The target is a DUF1904 domain-containing protein from Shewanella.

Target sequence: MPHIRVSGIPEAAVATLSIDLLKALADICQAKPESFILDWINSNSYRDGDQIKDIAQVEVLWFPKDPETHHRAQTVIREALLKVYPGLKHVIVMFRELEPSTYYKDGQHY

Starting nanobody, numbered sequentially along the chain: EVQLVESGGGLVQAGGSLRLSCAASGSTSSILASRWYRQAPGKQRELVASIINNGLTYYVDSVKGRFTISRDNAENTLYLQMNSLKPEDTAVYYCWDFRLSSFAYDYWGQGTQVTVSS

All structures and outcomes described here come from computation, with each effect on binding inferred from a predicted complex rather than measured.

## Design 1: L100Y

The swap L100Y in CDR3 scores far below the starting design, which remains the reference. The binder's Leu100 rests against Asp20, Leu21 and Ala24 on a target helix, whereas with tyrosine the complex has no reliable predicted arrangement. A plausible reading is that this surface suits a branched aliphatic side chain better than a long, rigid aromatic one.

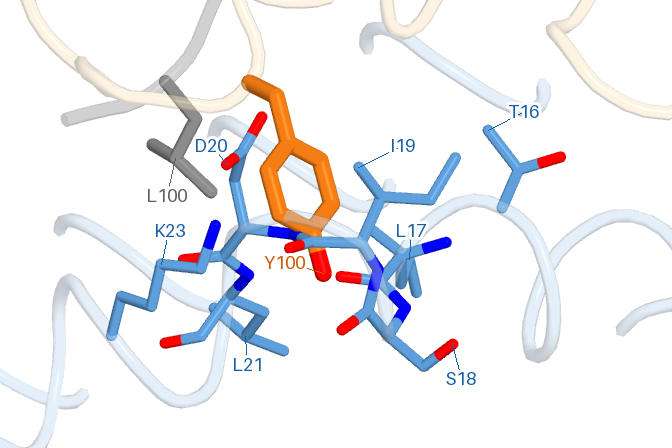
L100Y, overlaid on the earlier pose near target Asp20, Leu21 and Lys23, with the old side chain gray, the new one orange and the target's residues blue. The close-ups each come from a single predicted structure, whose polar contacts are dashed; the text goes by what most predictions agree on, which may be fewer bonds.

## Design 2: N54D and S102L

Together, N54D in CDR2 and S102L in CDR3 are predicted to improve binding, and this design becomes the reference. The binder's Asn54 donates or accepts hydrogen bonds with the target's Thr16 and the backbone of Ala12. Aspartate gives these up and keeps only the packing against Ala12. At position 102, a hydrogen bond from serine to the target's Asp27 is replaced by leucine lying against the same residue. The loss of hydrogen bonds offers no obvious reason for a gain, and this comparison cannot separate the two swaps.

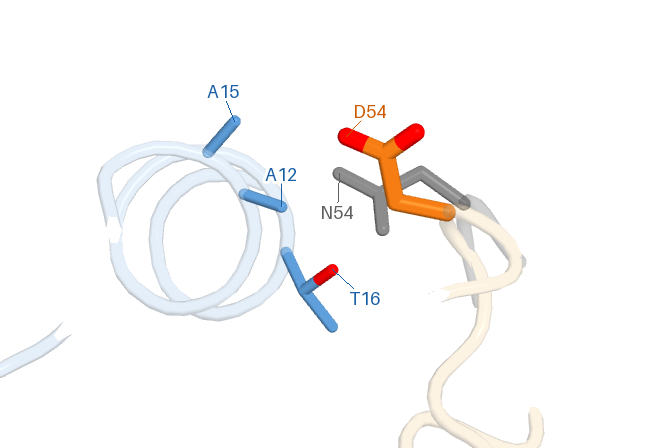
N54D beside target Ala12, Ala15 and Thr16.

## Design 3: D54N

Reversing one of those swaps, D54N, is predicted to destabilize the complex severely, so Asp54 stays. Aspartate sits against the target's Ala12, while the asparagine version yields no dependable binding mode. Since this design is simply the starting nanobody with Leu102, the leucine alone does not account for the previous gain. The contacts leave the size of the drop unexplained, because asparagine forms hydrogen bonds here in the starting complex.

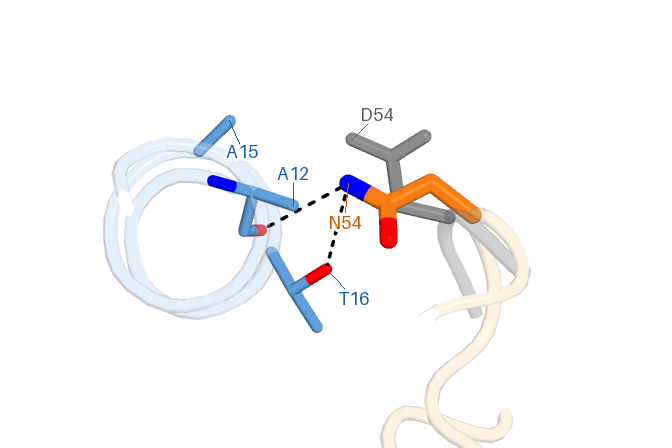
D54N with target Ala12, Ala15 and Thr16.

## Design 4: S30V and D106F

Combining S30V in CDR1 with D106F in CDR3 puts the design far below the reference, and neither swap is kept. The binder's Ser30 only grazes the target's Ile19 and Asp20, but its Asp106 forms a salt bridge with the target's Lys83. Phenylalanine cannot supply that negative charge. The lost ion pair is the likelier reason that no convincing complex emerges, although the valine may also contribute.

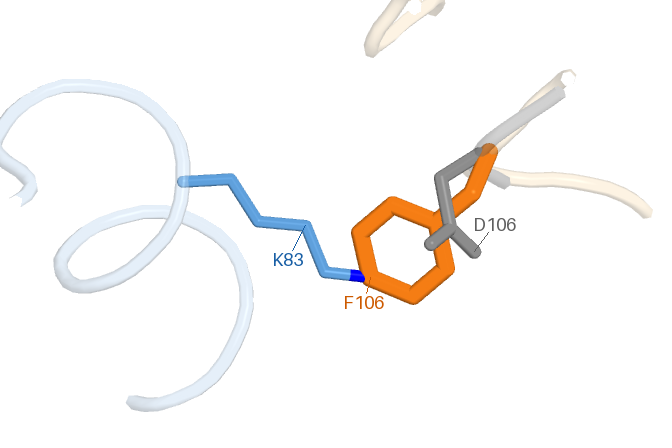
D106F, superimposed on the earlier pose next to target Lys83.

## Design 5: L32F

The CDR1 swap L32F is predicted to impair binding greatly and is discarded. In the reference, the binder's Leu32 nestles against Thr16 and Ile19, which lie about a turn apart on a target helix. With phenylalanine, the placement of the nanobody becomes uncertain. Both side chains are hydrophobic, so the difficulty is probably one of shape, with a broad, flat ring unable to settle where leucine does.

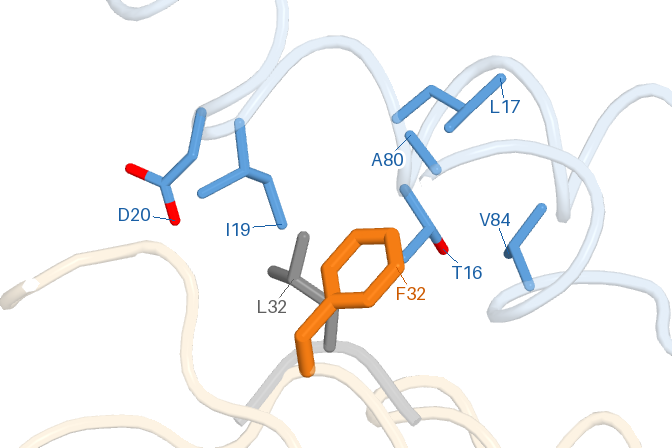
L32F among target Thr16, Ile19, Asp20 and Val84.

## Design 6: A104I

With A104I in CDR3, the design scores above the reference and takes its place. The binder's Ala104 reaches only the target's Glu79, whereas isoleucine extends along that helix to meet Val76 and Lys83 as well. Glutamate and lysine carry their charges at the ends of hydrocarbon stems, which can serve as a packing surface. The larger side chain probably helps by covering surface that alanine leaves exposed, and as the only swap here it can take the credit.

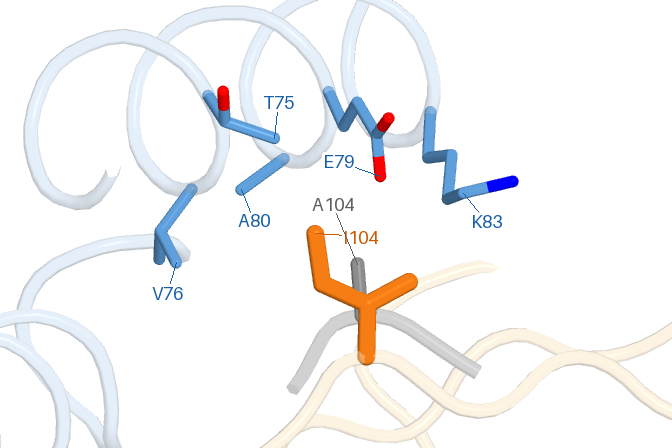
A104I against target Val76, Glu79, Ala80 and Lys83.

## Design 7: N53R, F103G and D106E

The set of N53R in CDR2 with F103G and D106E in CDR3 is predicted to stabilize the complex, and all three pass into the new reference. The binder's Arg53 leans on the target's Ile19, as asparagine does. Position 103 has no persistent contact with the target as either phenylalanine or glycine. Glu106 preserves the salt bridge to the target's Lys83 and, being a methylene longer than aspartate, also packs against it.

Nearby, the binder's Ile104 loses touch with the target's Val76 and gains Ala80. A closer fit around Lys83 or a more pliable CDR3 could underlie the gain, but the individual contributions are unresolved.

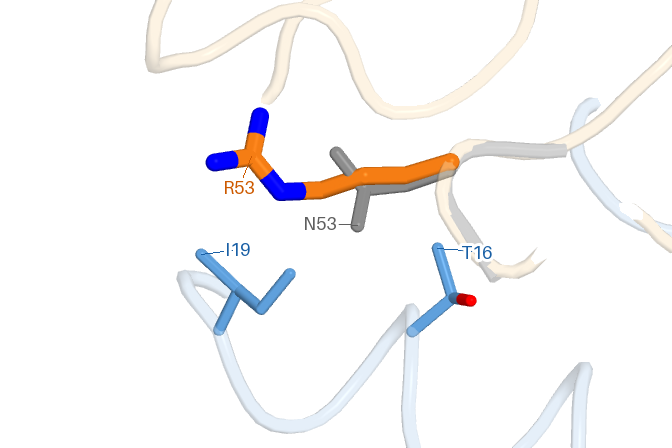
N53R near target Thr16 and Ile19.

## Design 8: A33R and L56S

A large loss in predicted binding follows A33R in CDR1 and L56S in CDR2, so the reference stands. The binder's Ala33 lies just within reach of the target's Lys83 and Val84, and its Leu56 covers Pro10, Ala12 and Tyr85. The altered nanobody finds no well-supported position on the target. Arginine would bring bulk and a like charge close to Lys83, while serine would remove most of a hydrophobic contact. Either could be responsible.

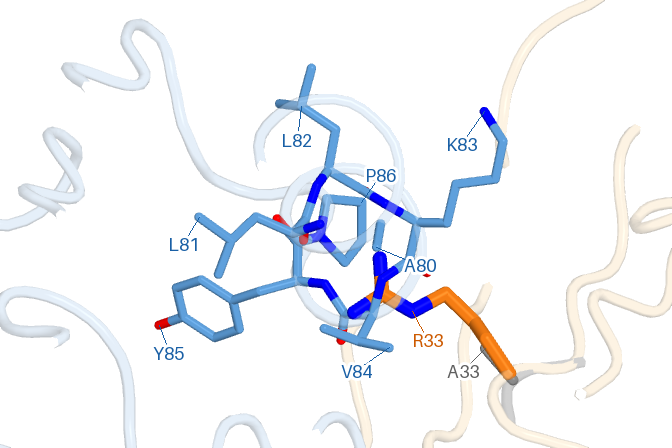
A33R, placed on the earlier pose beside target Lys83, Val84 and Tyr85.

## Design 9: D54T and R99Q

The pair D54T in CDR2 and R99Q in CDR3 scores about level with the reference and is not adopted. Where the binder's Asp54 simply touches the target's Ala12, threonine packs on Ala15 and Thr16 and forms hydrogen bonds to Thr16 and the Ala12 backbone. Neither arginine nor glutamine at binder position 99 engages the target consistently. The added bonds bring no net benefit, though an opposing effect of R99Q cannot be excluded from this design alone.

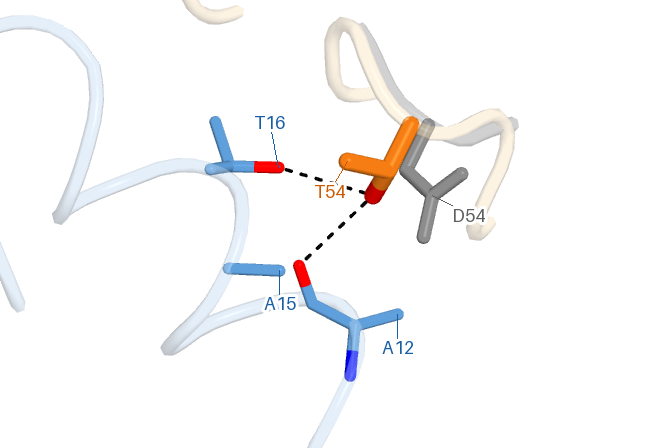
D54T alongside target Ala12, Ala15 and Thr16.

## Design 10: L32I, A33V and L100F

Making L32I and A33V in CDR1 along with L100F in CDR3 is predicted to destabilize the complex markedly, and all three are dropped. Locally the contacts look favorable. The binder's Ile32 retains the target's Thr16 and Ile19, and Val33 presses on Lys83 and Val84. Phe100 keeps Asp20 and Leu21 while also reaching Ala24, Val76 and Ala80.

The cost appears in their neighbors. The binder's Phe98 loses Ala80 and Val84 of the target, and its Arg35 stops packing on Lys83 while their positive charges lie close together. The added bulk seems to displace established contacts. No single swap can be blamed, although the result agrees with the poor showing of tyrosine at position 100.

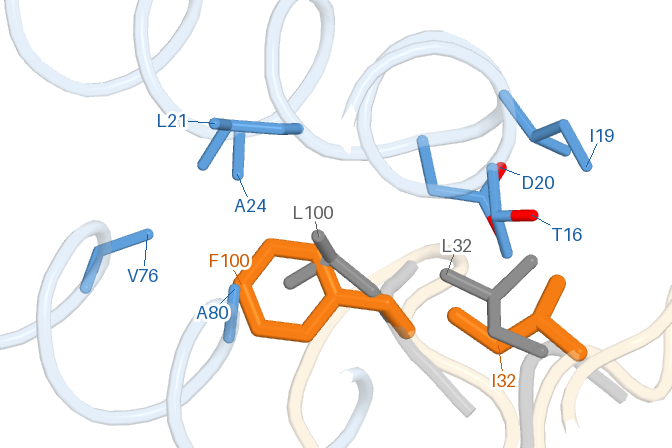
L100F and L32I with target Thr16, Ile19, Asp20, Leu21, Ala24, Val76 and Ala80.

## Design 11: D54T

On its own, D54T leaves predicted binding essentially unchanged, and the reference keeps Asp54. The binder's threonine again bonds to the target's Thr16 and Ala12 backbone and packs on Ala15 and Thr16. R99Q is therefore unlikely to be masking a gain in design 9. Polar groups must shed water to pair with one another, which may be why these hydrogen bonds give no advantage.

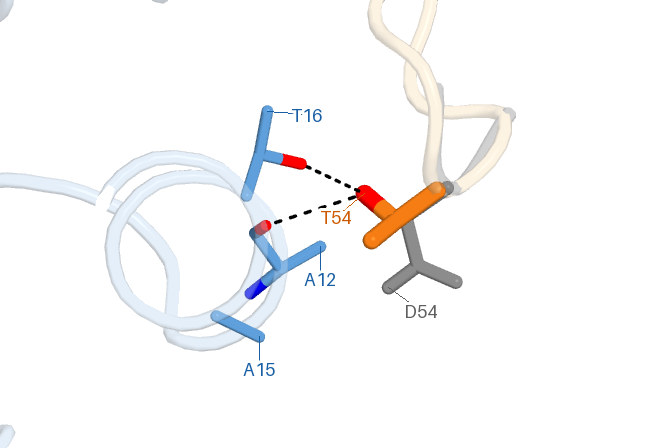
D54T as a lone swap, facing target Ala12, Ala15 and Thr16.

## Design 12: D54Y and L56F

Two aromatic swaps in CDR2, D54Y and L56F, score much the same as the reference and are not carried forward. The binder's Tyr54 trades the target's Ala12 for Ala15 and Thr16. Phe56 also leaves Ala12 but holds on to Pro10 and Tyr85. This part of the interface appears to have room for rings, and it does not require a negative charge at position 54, at least in this combination.

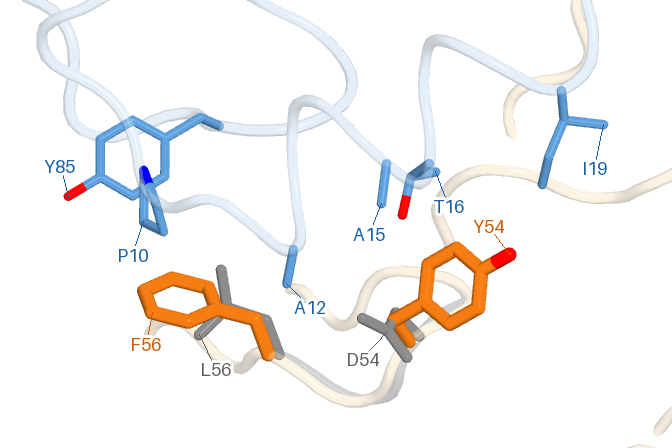
L56F and D54Y around target Pro10, Ala12, Ala15, Thr16 and Tyr85.

## Design 13: L102S

Returning to serine with L102S in CDR3 neither improves nor impairs predicted binding appreciably, and Leu102 is retained. Leucine packs on the target's Asp27, which serine now merely brushes, without its original hydrogen bond. Meanwhile the binder's Leu100 picks up the target's Ala24, perhaps in compensation. Together with design 3, this suggests that the leucine at position 102 contributes little of its own.

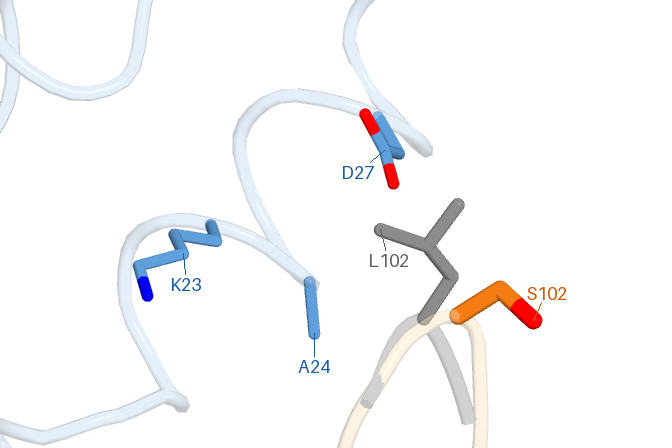
L102S near target Lys23, Ala24 and Asp27.

## Design 14: I52V and F98I

The design carrying I52V in CDR2 and F98I in CDR3 falls far below the reference and is set aside. The binder's Ile52 fits against the target's Ala12, Ala13, Thr16 and Val84, and its Phe98 against Ala80, Lys83 and Val84. Both swaps keep the hydrophobic character but reduce the volume, and no trustworthy arrangement of the complex results. Gaps around Val84 are a reasonable explanation, though either swap or both could be the cause.

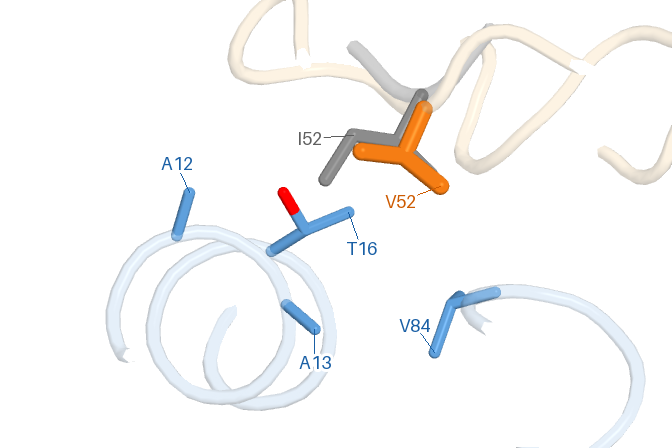
I52V, mapped onto the earlier pose with target Ala12, Ala13, Thr16 and Val84.

## Design 15: S30G

Predicted binding holds steady with S30G in CDR1, and the reference is unchanged. Serine and glycine at this binder position both make only glancing contact with the target's Asp20, so the hydroxyl seems dispensable. This fits the idea that D106F causes the loss in design 4, although glycine says little about whether valine would fit.

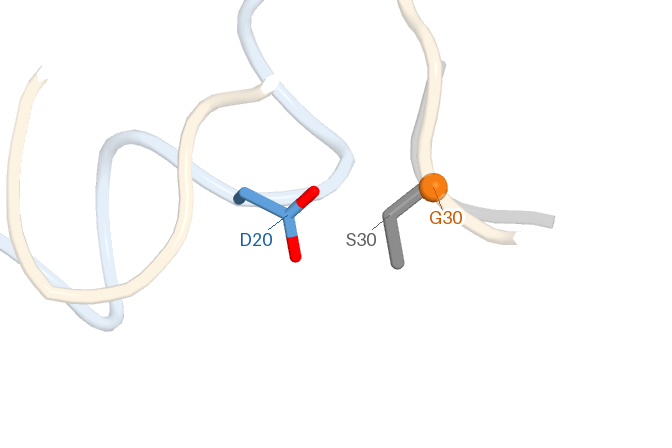
S30G next to target Asp20.

## Design 16: Y105L

The CDR3 swap Y105L scores on a par with the reference and is not taken up. Neither side chain makes lasting contact with the target, even though the binder residues on both sides do. Neighbors along a chain often point in different directions, so a place within a binding loop need not mean a place in the interface.

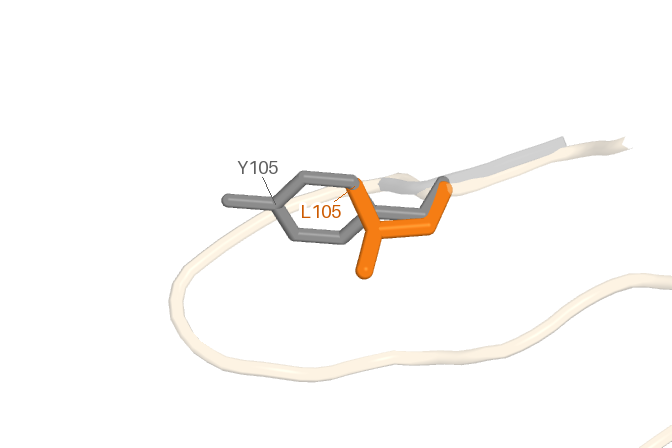
Y105L, with no target residue near enough to be shown.

## What the target asks of a binder

The best design overall is design 7, which carries N53R, N54D, S102L, F103G, A104I and D106E. It scores far above the starting nanobody, and its interface is predicted with confidence.

Final sequence: EVQLVESGGGLVQAGGSLRLSCAASGSTSSILASRWYRQAPGKQRELVASIIRDGLTYYVDSVKGRFTISRDNAENTLYLQMNSLKPEDTAVYYCWDFRLSLGIYEYWGQGTQVTVSS

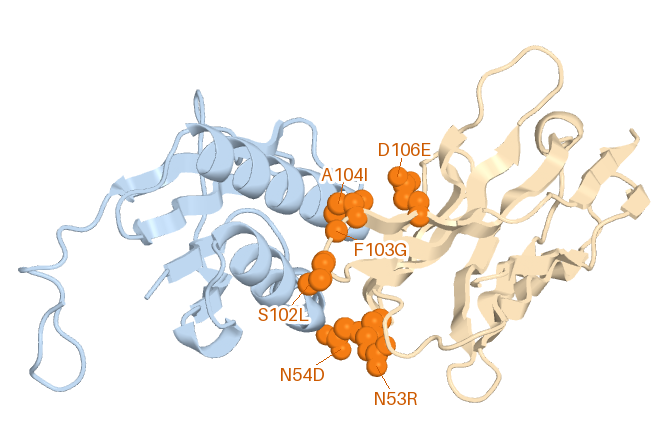
The whole final complex, with the target pale blue, the binder pale orange and the side chains that differ from the start shown as orange spheres.

The predictions favor closely fitted hydrophobic side chains across the target's helices. On the binder, that means leucine at 32 against Thr16 and Ile19, leucine at 100 against Asp20 and Leu21, and Ile52 and Phe98 around the target's Val84. Isoleucine at 104, along the helix bearing Glu79 and Ala80, is preferred to alanine. Leucine or phenylalanine at 56 covers the target's Pro10 and Tyr85, while the binder's Leu47, Ser50 and Tyr58, none of them varied, meet Pro86.

The target's Lys83 is the polar focus of the modelled interface. An acidic side chain at binder position 106 pairs with it, Trp96 and Phe98 pack against it, and Arg35 hydrogen-bonds to its backbone and that of Leu82.

There is more freedom elsewhere on the binder. Position 54 accepts aspartate, threonine or, with Phe56, tyrosine, although asparagine fares badly alongside Leu102. The swaps S30G, R99Q, L102S and Y105L make little predicted difference.

The predictions argue most directly against phenylalanine at binder position 32 and tyrosine at 100. With less certainty, since these swaps come in combinations, they also disfavor removing the acid at 106, enlarging Ala33, placing phenylalanine at 100 and shrinking the side chains at 52, 56 or 98. New contacts appear to help only when the established packing survives.